Antibody Fv variants against heat shock protein 15

The target is heat shock protein 15: MPQADDSKPRLDKWLWAARFFKTRSLAKQAVEGGKVHYNGARTKPSKEPKVGDLLKIRQGLDDLEVEIVAISEQRRGAPEAQRLYRESDTSIKKREAAAAQRKALRGNSPATAGRPTKKQRRDIRHFHDQNH

The starting Fv, numbered sequentially along each chain: VH: EVQLVQSGAEVKKPGSSVKVSCKASGGTFRNYAYSWVRQAPGQGLEWMGGIVPIYGTTNYAQKFQGRVTITADESTSTAYMELSSLRSEDTAVYYCARAVFFYSGADSWGQGTLVTVSS VL: NFMLTQPHSVSESPGKTVTISCTRSSGDSDIRPVYWYQQRPGSAPTTVIYRNDERPSGVPDRFSGSIDSSSNSASLTISGLKTEDEADYYCQSLDSSLLADVFGGGTKLTVL

Predicted structure:
Amino acid sequence: MPQADDSKPRLDKWLWAARFFKTRSLAKQAVEGGKVHYNGARTKPSKEPKVGDLLKIRQGLDDLEVEIVAISEQRRGAPEAQRLYRESDTSIKKREAAAAQRKALRGNSPATAGRPTKKQRRDIRHFHDQNH
Amino acid sequence: EVQLVQSGAEVKKPGSSVKVSCKASGGTFRNYAYSWVRQAPGQGLEWMGGIVPIYGTTNYAQKFQGRVTITADESTSTAYMELSSLRSEDTAVYYCARAVFFYSGADSWGQGTLVTVSS
Amino acid sequence: NFMLTQPHSVSESPGKTVTISCTRSSGDSDIRPVYWYQQRPGSAPTTVIYRNDERPSGVPDRFSGSIDSSSNSASLTISGLKTEDEADYYCQSLDSSLLADVFGGGTKLTVL
Repeated sequence: MPQADDSKPRLDKWLWAARFFKTRSLAKQAVEGGKVHYNGARTKPSKEPKVGDLLKIRQGLDDLEVEIVAISEQRRGAPEAQRLYRESDTSIKKREAAAAQRKALRGNSPATAGRPTKKQRRDIRHFHDQNH
Repeated sequence: EVQLVQSGAEVKKPGSSVKVSCKASGGTFRNYAYSWVRQAPGQGLEWMGGIVPIYGTTNYAQKFQGRVTITADESTSTAYMELSSLRSEDTAVYYCARAVFFYSGADSWGQGTLVTVSS
Repeated sequence: NFMLTQPHSVSESPGKTVTISCTRSSGDSDIRPVYWYQQRPGSAPTTVIYRNDERPSGVPDRFSGSIDSSSNSASLTISGLKTEDEADYYCQSLDSSLLADVFGGGTKLTVL
């Protein structure tokens, strides 16, 4: 087929398939904006991802460090997406610590009249976190 | 911090097998990769293979395919390397090493285990 | 397969600076992260440079690493040489086509 080289997997599609970004356009923008480092260096959206290569990904407030475990450009459910990569233990611990710190800071906010209480905000956040 | 403590030196006859252990202490075991690297007398470092205990995934250097088996026991935080059909050229110090990722370099090394193969 | 080529030996006087090169024999893809290990005589290796230029805790700041993509090479630089730096030094990187770790042949550093 004359288009075999055009079918090479792309990093931006892989990032989208792995569910690091909600859309392919957001994945492409993140790579172009330097929020994704490939093997320690800035990269481009058309980079061919390979098993064993390393990514550092800025995702919202978190930095993730992952190893590519499998190649796919098809976006499926979260369990299938999680099979495409492995996150480092350090990356997981850092994200969990940051989330705990954010929760502790919100828990220290004073309640005000006519606004949700700390309990009400905690319950709303807990429900929202469960649906992510 | 993590320490990798290996089993003691062994003397083996040609044609036999050796199994070297590597116990990780002072750190998390299952979320890291463990590699085996050997060094023959006067020679450089030679990668043999590795394992990621949480997935059970192994990878072996082509030279050792069929002769090496790498395993892990999460309950004892211990990785193992077994090399079969030993020859005199297998005389070497065998090191285990820990890495954050399966395909990355080491952040910690074991003390080494001398295996001598002689008739 | 690719190979990582290092000089067999280097020597330099105390207080001076030495650079040990690590060159990939074939350059058809991006530079992979490079790791550097120090092995003193009779001892196990220790990691002195992690992922190109990161220095693990406890490694003196006179050790530094760099890469040069134009020459497909990495370098370990040791400034302010001390006699305790006398050791063998190995670079290591991944062969991503074989998914295999590749070590350089090692460089014997002599501090005269």

Every structure and every effect on binding here is a model's prediction, presumably a reasonable guess but never a measurement.

Heavy-chain Y103->L / light-chain D30->E is predicted to weaken binding. In the starting design, our template, Y103 lies against target V51 and G52 and makes a backbone hydrogen bond to target E67, while D30 forms a salt bridge with target K47. Leucine gives up the flat ring, and glutamate holds the same charge farther out. The model cannot place this mutant reliably, so either change could be responsible.

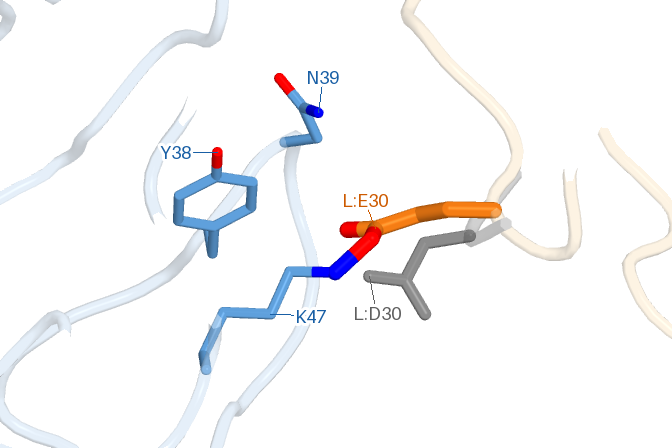
Light-chain D30->E, with the old side chain in gray, the new one in orange, and target Y38, N39 and K47 in blue. Here and below, any dashes link polar atoms that lie close in one sampled model; the discussion ignores those that don't recur across predictions.

Heavy-chain V100->D / light-chain P33->H is inferior to the template by the score. V100 makes a backbone hydrogen bond to target R86 and rests on target S88, and P33 touches target N39. The mutant's binding mode is uncertain, but a carboxylate may be costly to bury where valine sat, and replacing proline may loosen CDR-L1.

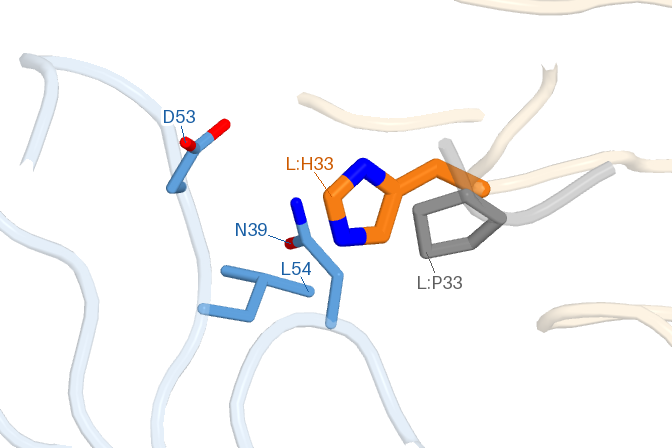
Light-chain P33->H, overlaid on the template's pose, with target N39, D53 and L54.

With heavy-chain N31->F / F101->R, affinity is expected to fall. The template's N31 hydrogen-bonds to target R86 and D89, and its F101 sits against target L54, V66, E67 and S88. Phenylalanine at 31 has no side-chain hydrogen bonds to offer, and arginine at 101 brings a charge to a partly hydrophobic patch. Both are plausible liabilities, though there is no dependable complex to inspect.

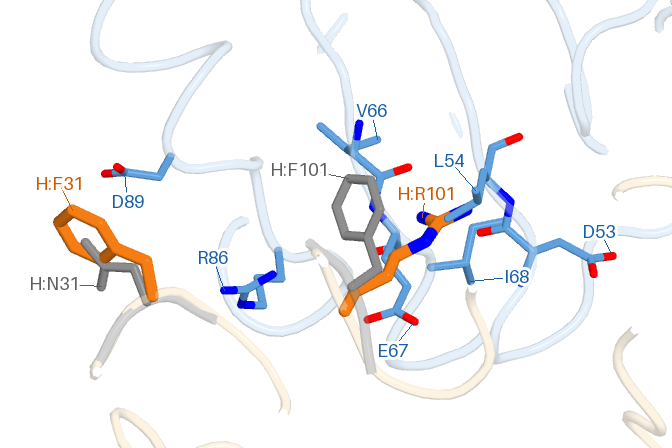
Heavy-chain N31->F / F101->R on the template's pose, with target residues including L54, V66, E67, R86 and D89.

Heavy-chain F101->Y / light-chain S96->M is predicted to be deleterious. S96 has no persistent contact with the target, so suspicion falls on F101, where even an added hydroxyl may fit poorly near target L54 and V66. The mutant does not dock convincingly, and an effect of the methionine cannot be excluded.

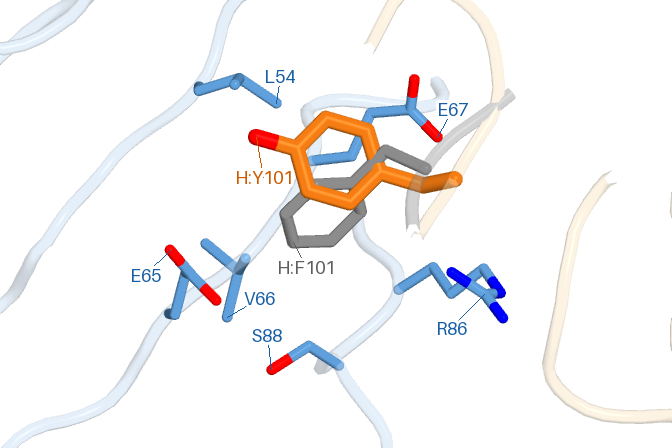
Heavy-chain F101->Y, superposed on the template's pose, with target L54, E65, V66, E67, R86 and S88.

The modelled interface deteriorates with heavy-chain N31->Q / light-chain R32->L. R32 forms a salt bridge with target D53 but also lies near the like charge of target K50, and leucine would remove the attraction along with the repulsion. Glutamine may be too long to reproduce the hydrogen bond from N31 to target D89. The new contacts are too uncertain to check either idea.

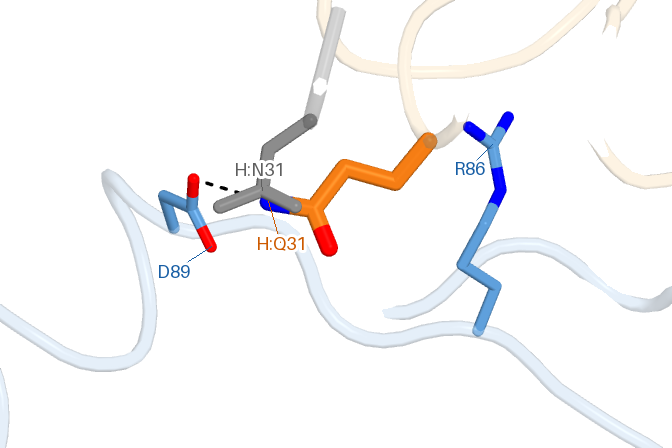
Heavy-chain N31->Q beside target R86 and D89.

Heavy-chain V52->I / S104->Q / light-chain L94->Y is expected to enhance affinity, and becomes the template. S104 had no stable partner, whereas Q104 reaches the backbone of target G52 with a hydrogen bond and leans on target L54. Light-chain L94 only grazed target G52, and the tyrosine now packs against it. Heavy-chain I52 loses the valine's faint contact with target R86. The extra reach at 104 and 94 is the likeliest explanation, but the Fv also shifts on the target, and the three contributions cannot be separated.

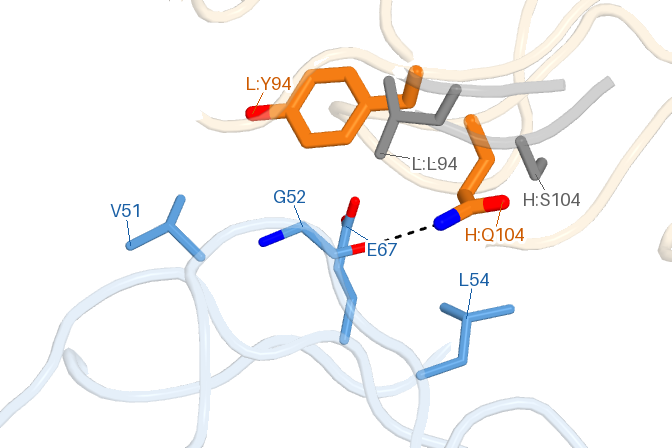
Heavy-chain S104->Q / light-chain L94->Y with target V51, G52, L54 and E67.

Heavy-chain Y103->G / Q104->S is predicted to weaken binding greatly. Glycine removes the ring that covers target V51 and G52, and serine is probably too short for the glutamine's contacts with target G52 and L54. Glycine may also make CDR-H3 more flexible where its backbone bonds to target E67. No well-defined complex emerges.

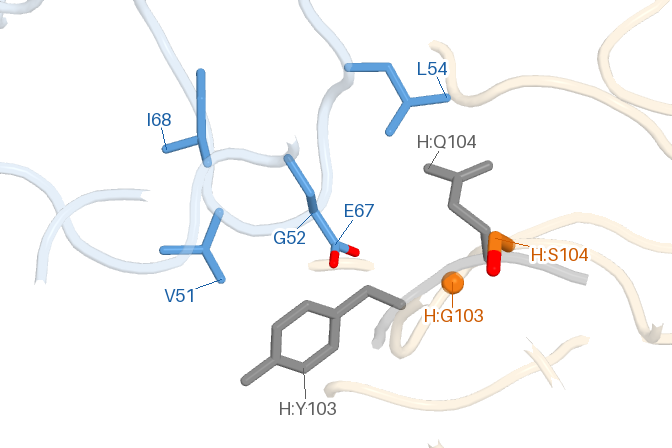
Heavy-chain Y103->G / Q104->S on the template's pose, with target V51, G52, L54, E67 and I68.

Heavy-chain T28->S / V100->A is far superior by the score, and both mutations are carried forward. T28 only brushed target D89, while S28 hydrogen-bonds to target D89 and K93. A100 keeps the backbone hydrogen bond to target R86. Elsewhere in the heavy chain, N31 gains a hydrogen bond to the backbone of target E87, Y32 settles on target D89, and I52 meets target R86. In exchange, F102 loses its backbone bond to target E67, Y103 its contact with target V51, and Q104 its bond to target G52. Smaller side chains may let the heavy chain sit closer to the target's R86 to K93 stretch, though neither mutation is tested alone.

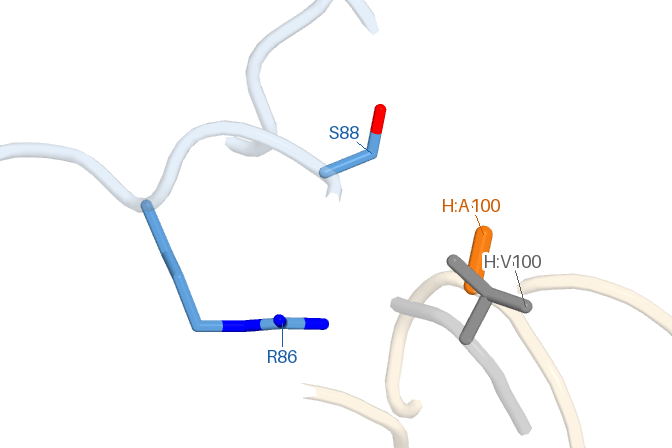
Heavy-chain V100->A next to target R86 and S88.

Heavy-chain F101->L / light-chain D30->E is expected to reduce affinity sharply. In the template, F101 now touches target L54 and two segments, E65 to E67 and R86 to S88. Leucine is hydrophobic but may not span that site as a ring does. Glutamate could also disturb the D30 salt bridge to target K47, and without a trustworthy pose the blame stays shared.

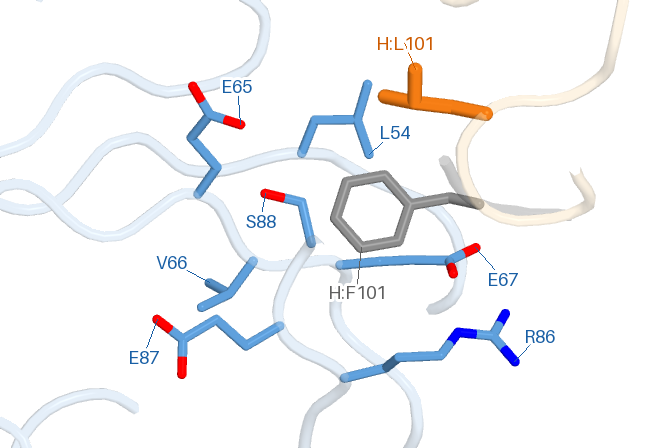
Heavy-chain F101->L among target L54, E65 to E67, and R86 to S88.

For heavy-chain N31->E / F101->K / F102->H, the prediction is strongly deleterious. F102 only skims target E67, so the other two mutations look more consequential. Lysine replaces the well-packed F101 ring with a flexible, charged chain, and glutamate puts an acid where N31 lies against target D89 and bonds to target R86 and E87. This is inferred from the template, since the mutant's placement is unresolved.

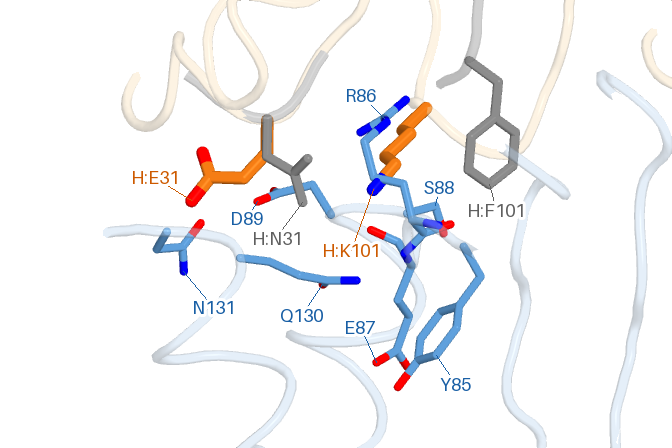
Heavy-chain N31->E / F101->K, overlaid on the template's pose, with target Y85 to D89, Q130 and N131.

Heavy-chain F101->N / Y103->L is far inferior by the score. Asparagine is small and polar for the site around target L54 and V66, and leucine may cover target G52 less well than tyrosine. The model finds no convincing arrangement with both rings gone.

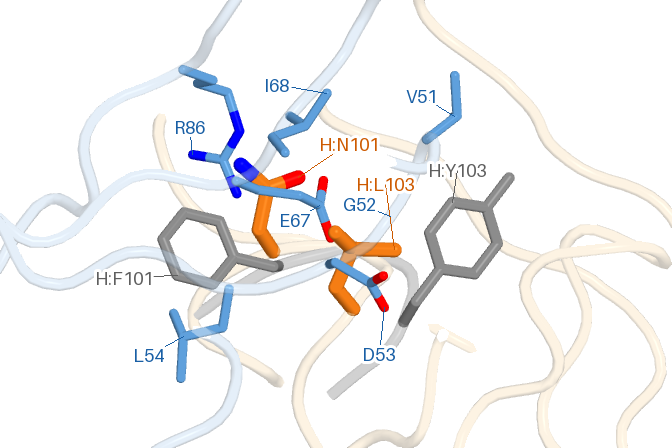
Heavy-chain F101->N / Y103->L on the template's pose, with target V51 to L54, E67, I68 and R86.

With heavy-chain R30->S / Y55->L, the modelled interface deteriorates markedly. R30 rested on target N131 and Y55 on target R86, and neither replacement holds a contact. The Fv moves: heavy-chain F102 picks up target E67 and R86, and Y103 regains target V51, but S28 lets go of target K93 and N31 of target E87 and D89. An aromatic ring is a good partner for arginine, so Y55 may help hold this side in place, although R30 could matter too.

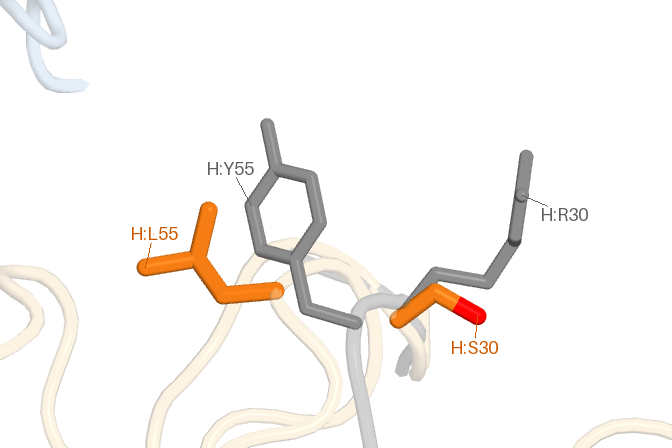
Heavy-chain R30->S / Y55->L, with the template laid onto the mutant's pose and no target residue near enough to draw.

Heavy-chain I54->T / F101->E is predicted to weaken binding severely. I54 makes no lasting target contact, whereas glutamate at 101 would both forfeit the ring's packing and bring a negative charge among target E65, E67 and E87. That is the more likely cause, though the mutant yields no reliable structure to confirm it.

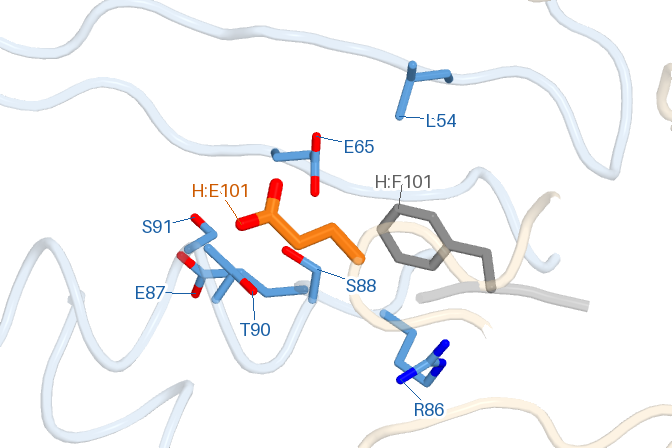
Heavy-chain F101->E, superposed on the template's pose, with target residues including L54, E65, R86, E87 and S88.

Heavy-chain I52->V / light-chain D30->F is expected to reduce affinity substantially. Returning to valine loses the packing on target R86, and phenylalanine loses the salt bridge to target K47 without finding another partner. The Fv shifts, and light-chain Y94 comes away from target V51. Either lost contact may have been helping to set the orientation.

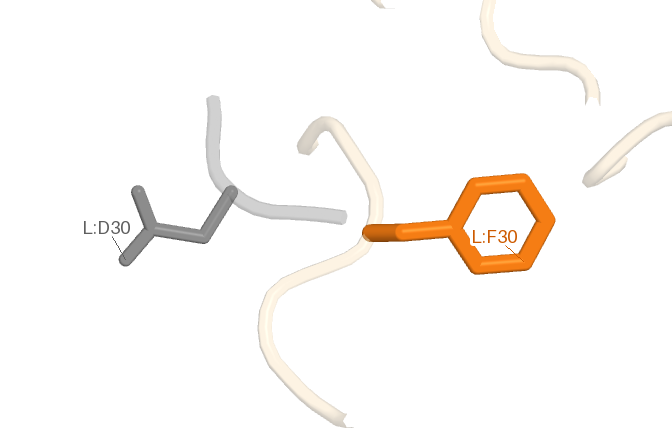
Light-chain D30->F, with the template laid onto the mutant's pose and no target residue within drawing range.

Heavy-chain T57->I / F102->L is predicted to be beneficial, and is kept. L102 makes a backbone hydrogen bond to target E67, which F102 hardly reached. Meanwhile heavy-chain Y103 loses its own backbone bond to that residue, and F101 no longer touches target R86. Position 57 has no consistent contact before or after. Leucine may let the loop sit more comfortably, but these exchanges do not clearly explain the gain.

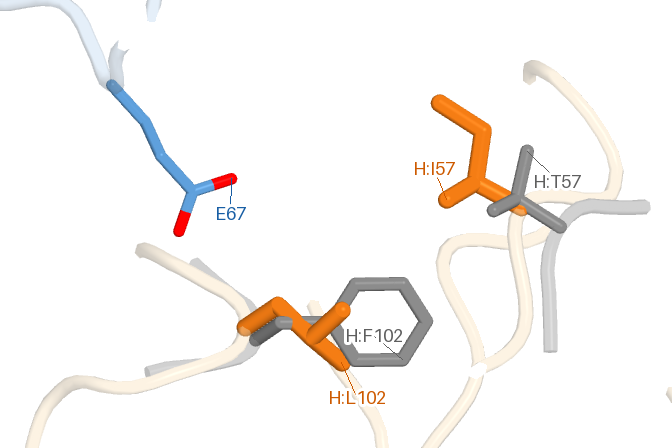
Heavy-chain T57->I / F102->L with target E67.

This mutant is the best of the series and is predicted to bind far more strongly than the starting design. It carries heavy-chain T28->S / V52->I / T57->I / V100->A / F102->L / S104->Q and light-chain L94->Y.

Its sequence: VH: EVQLVQSGAEVKKPGSSVKVSCKASGGSFRNYAYSWVRQAPGQGLEWMGGIIPIYGITNYAQKFQGRVTITADESTSTAYMELSSLRSEDTAVYYCARAAFLYQGADSWGQGTLVTVSS VL: NFMLTQPHSVSESPGKTVTISCTRSSGDSDIRPVYWYQQRPGSAPTTVIYRNDERPSGVPDRFSGSIDSSSNSASLTISGLKTEDEADYYCQSYDSSLLADVFGGGTKLTVL

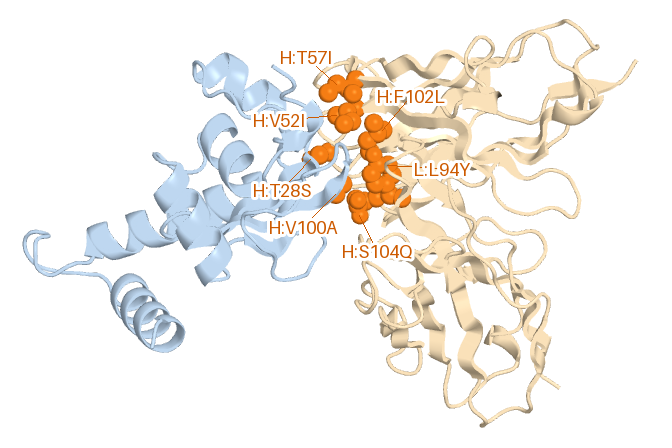
The whole final complex, with the target in pale blue, the Fv in pale orange, and side chains that differ from the start as orange spheres.

The predictions favor an interface built around phenylalanine at heavy-chain 101, set against target L54, E65 to E67 and S88. Its neighbors bind through the backbone, with a small alanine at 100 bonding to target R86 and leucine at 102 to target E67. Along target R86 to K93, the favored heavy chain offers short hydrogen-bonding side chains, S28 and N31, with packing from Y32, I52 and Y55. Around target V51 and G52, tyrosines are favored at heavy-chain 103 and light-chain 94. The light chain also supplies complementary charges: D30 for target K47, R32 for target D53, and R51 for target E65.

The predictions disfavor mutants that replace heavy-chain F101, even with tyrosine or leucine, as well as those that put a charge at heavy-chain 100, enlarge N31, or remove the rings of Y55 or Y103. The same holds for those altering light-chain D30, R32 or P33. Since every mutation comes with at least one other, these preferences are firmer for the combinations than for any single position.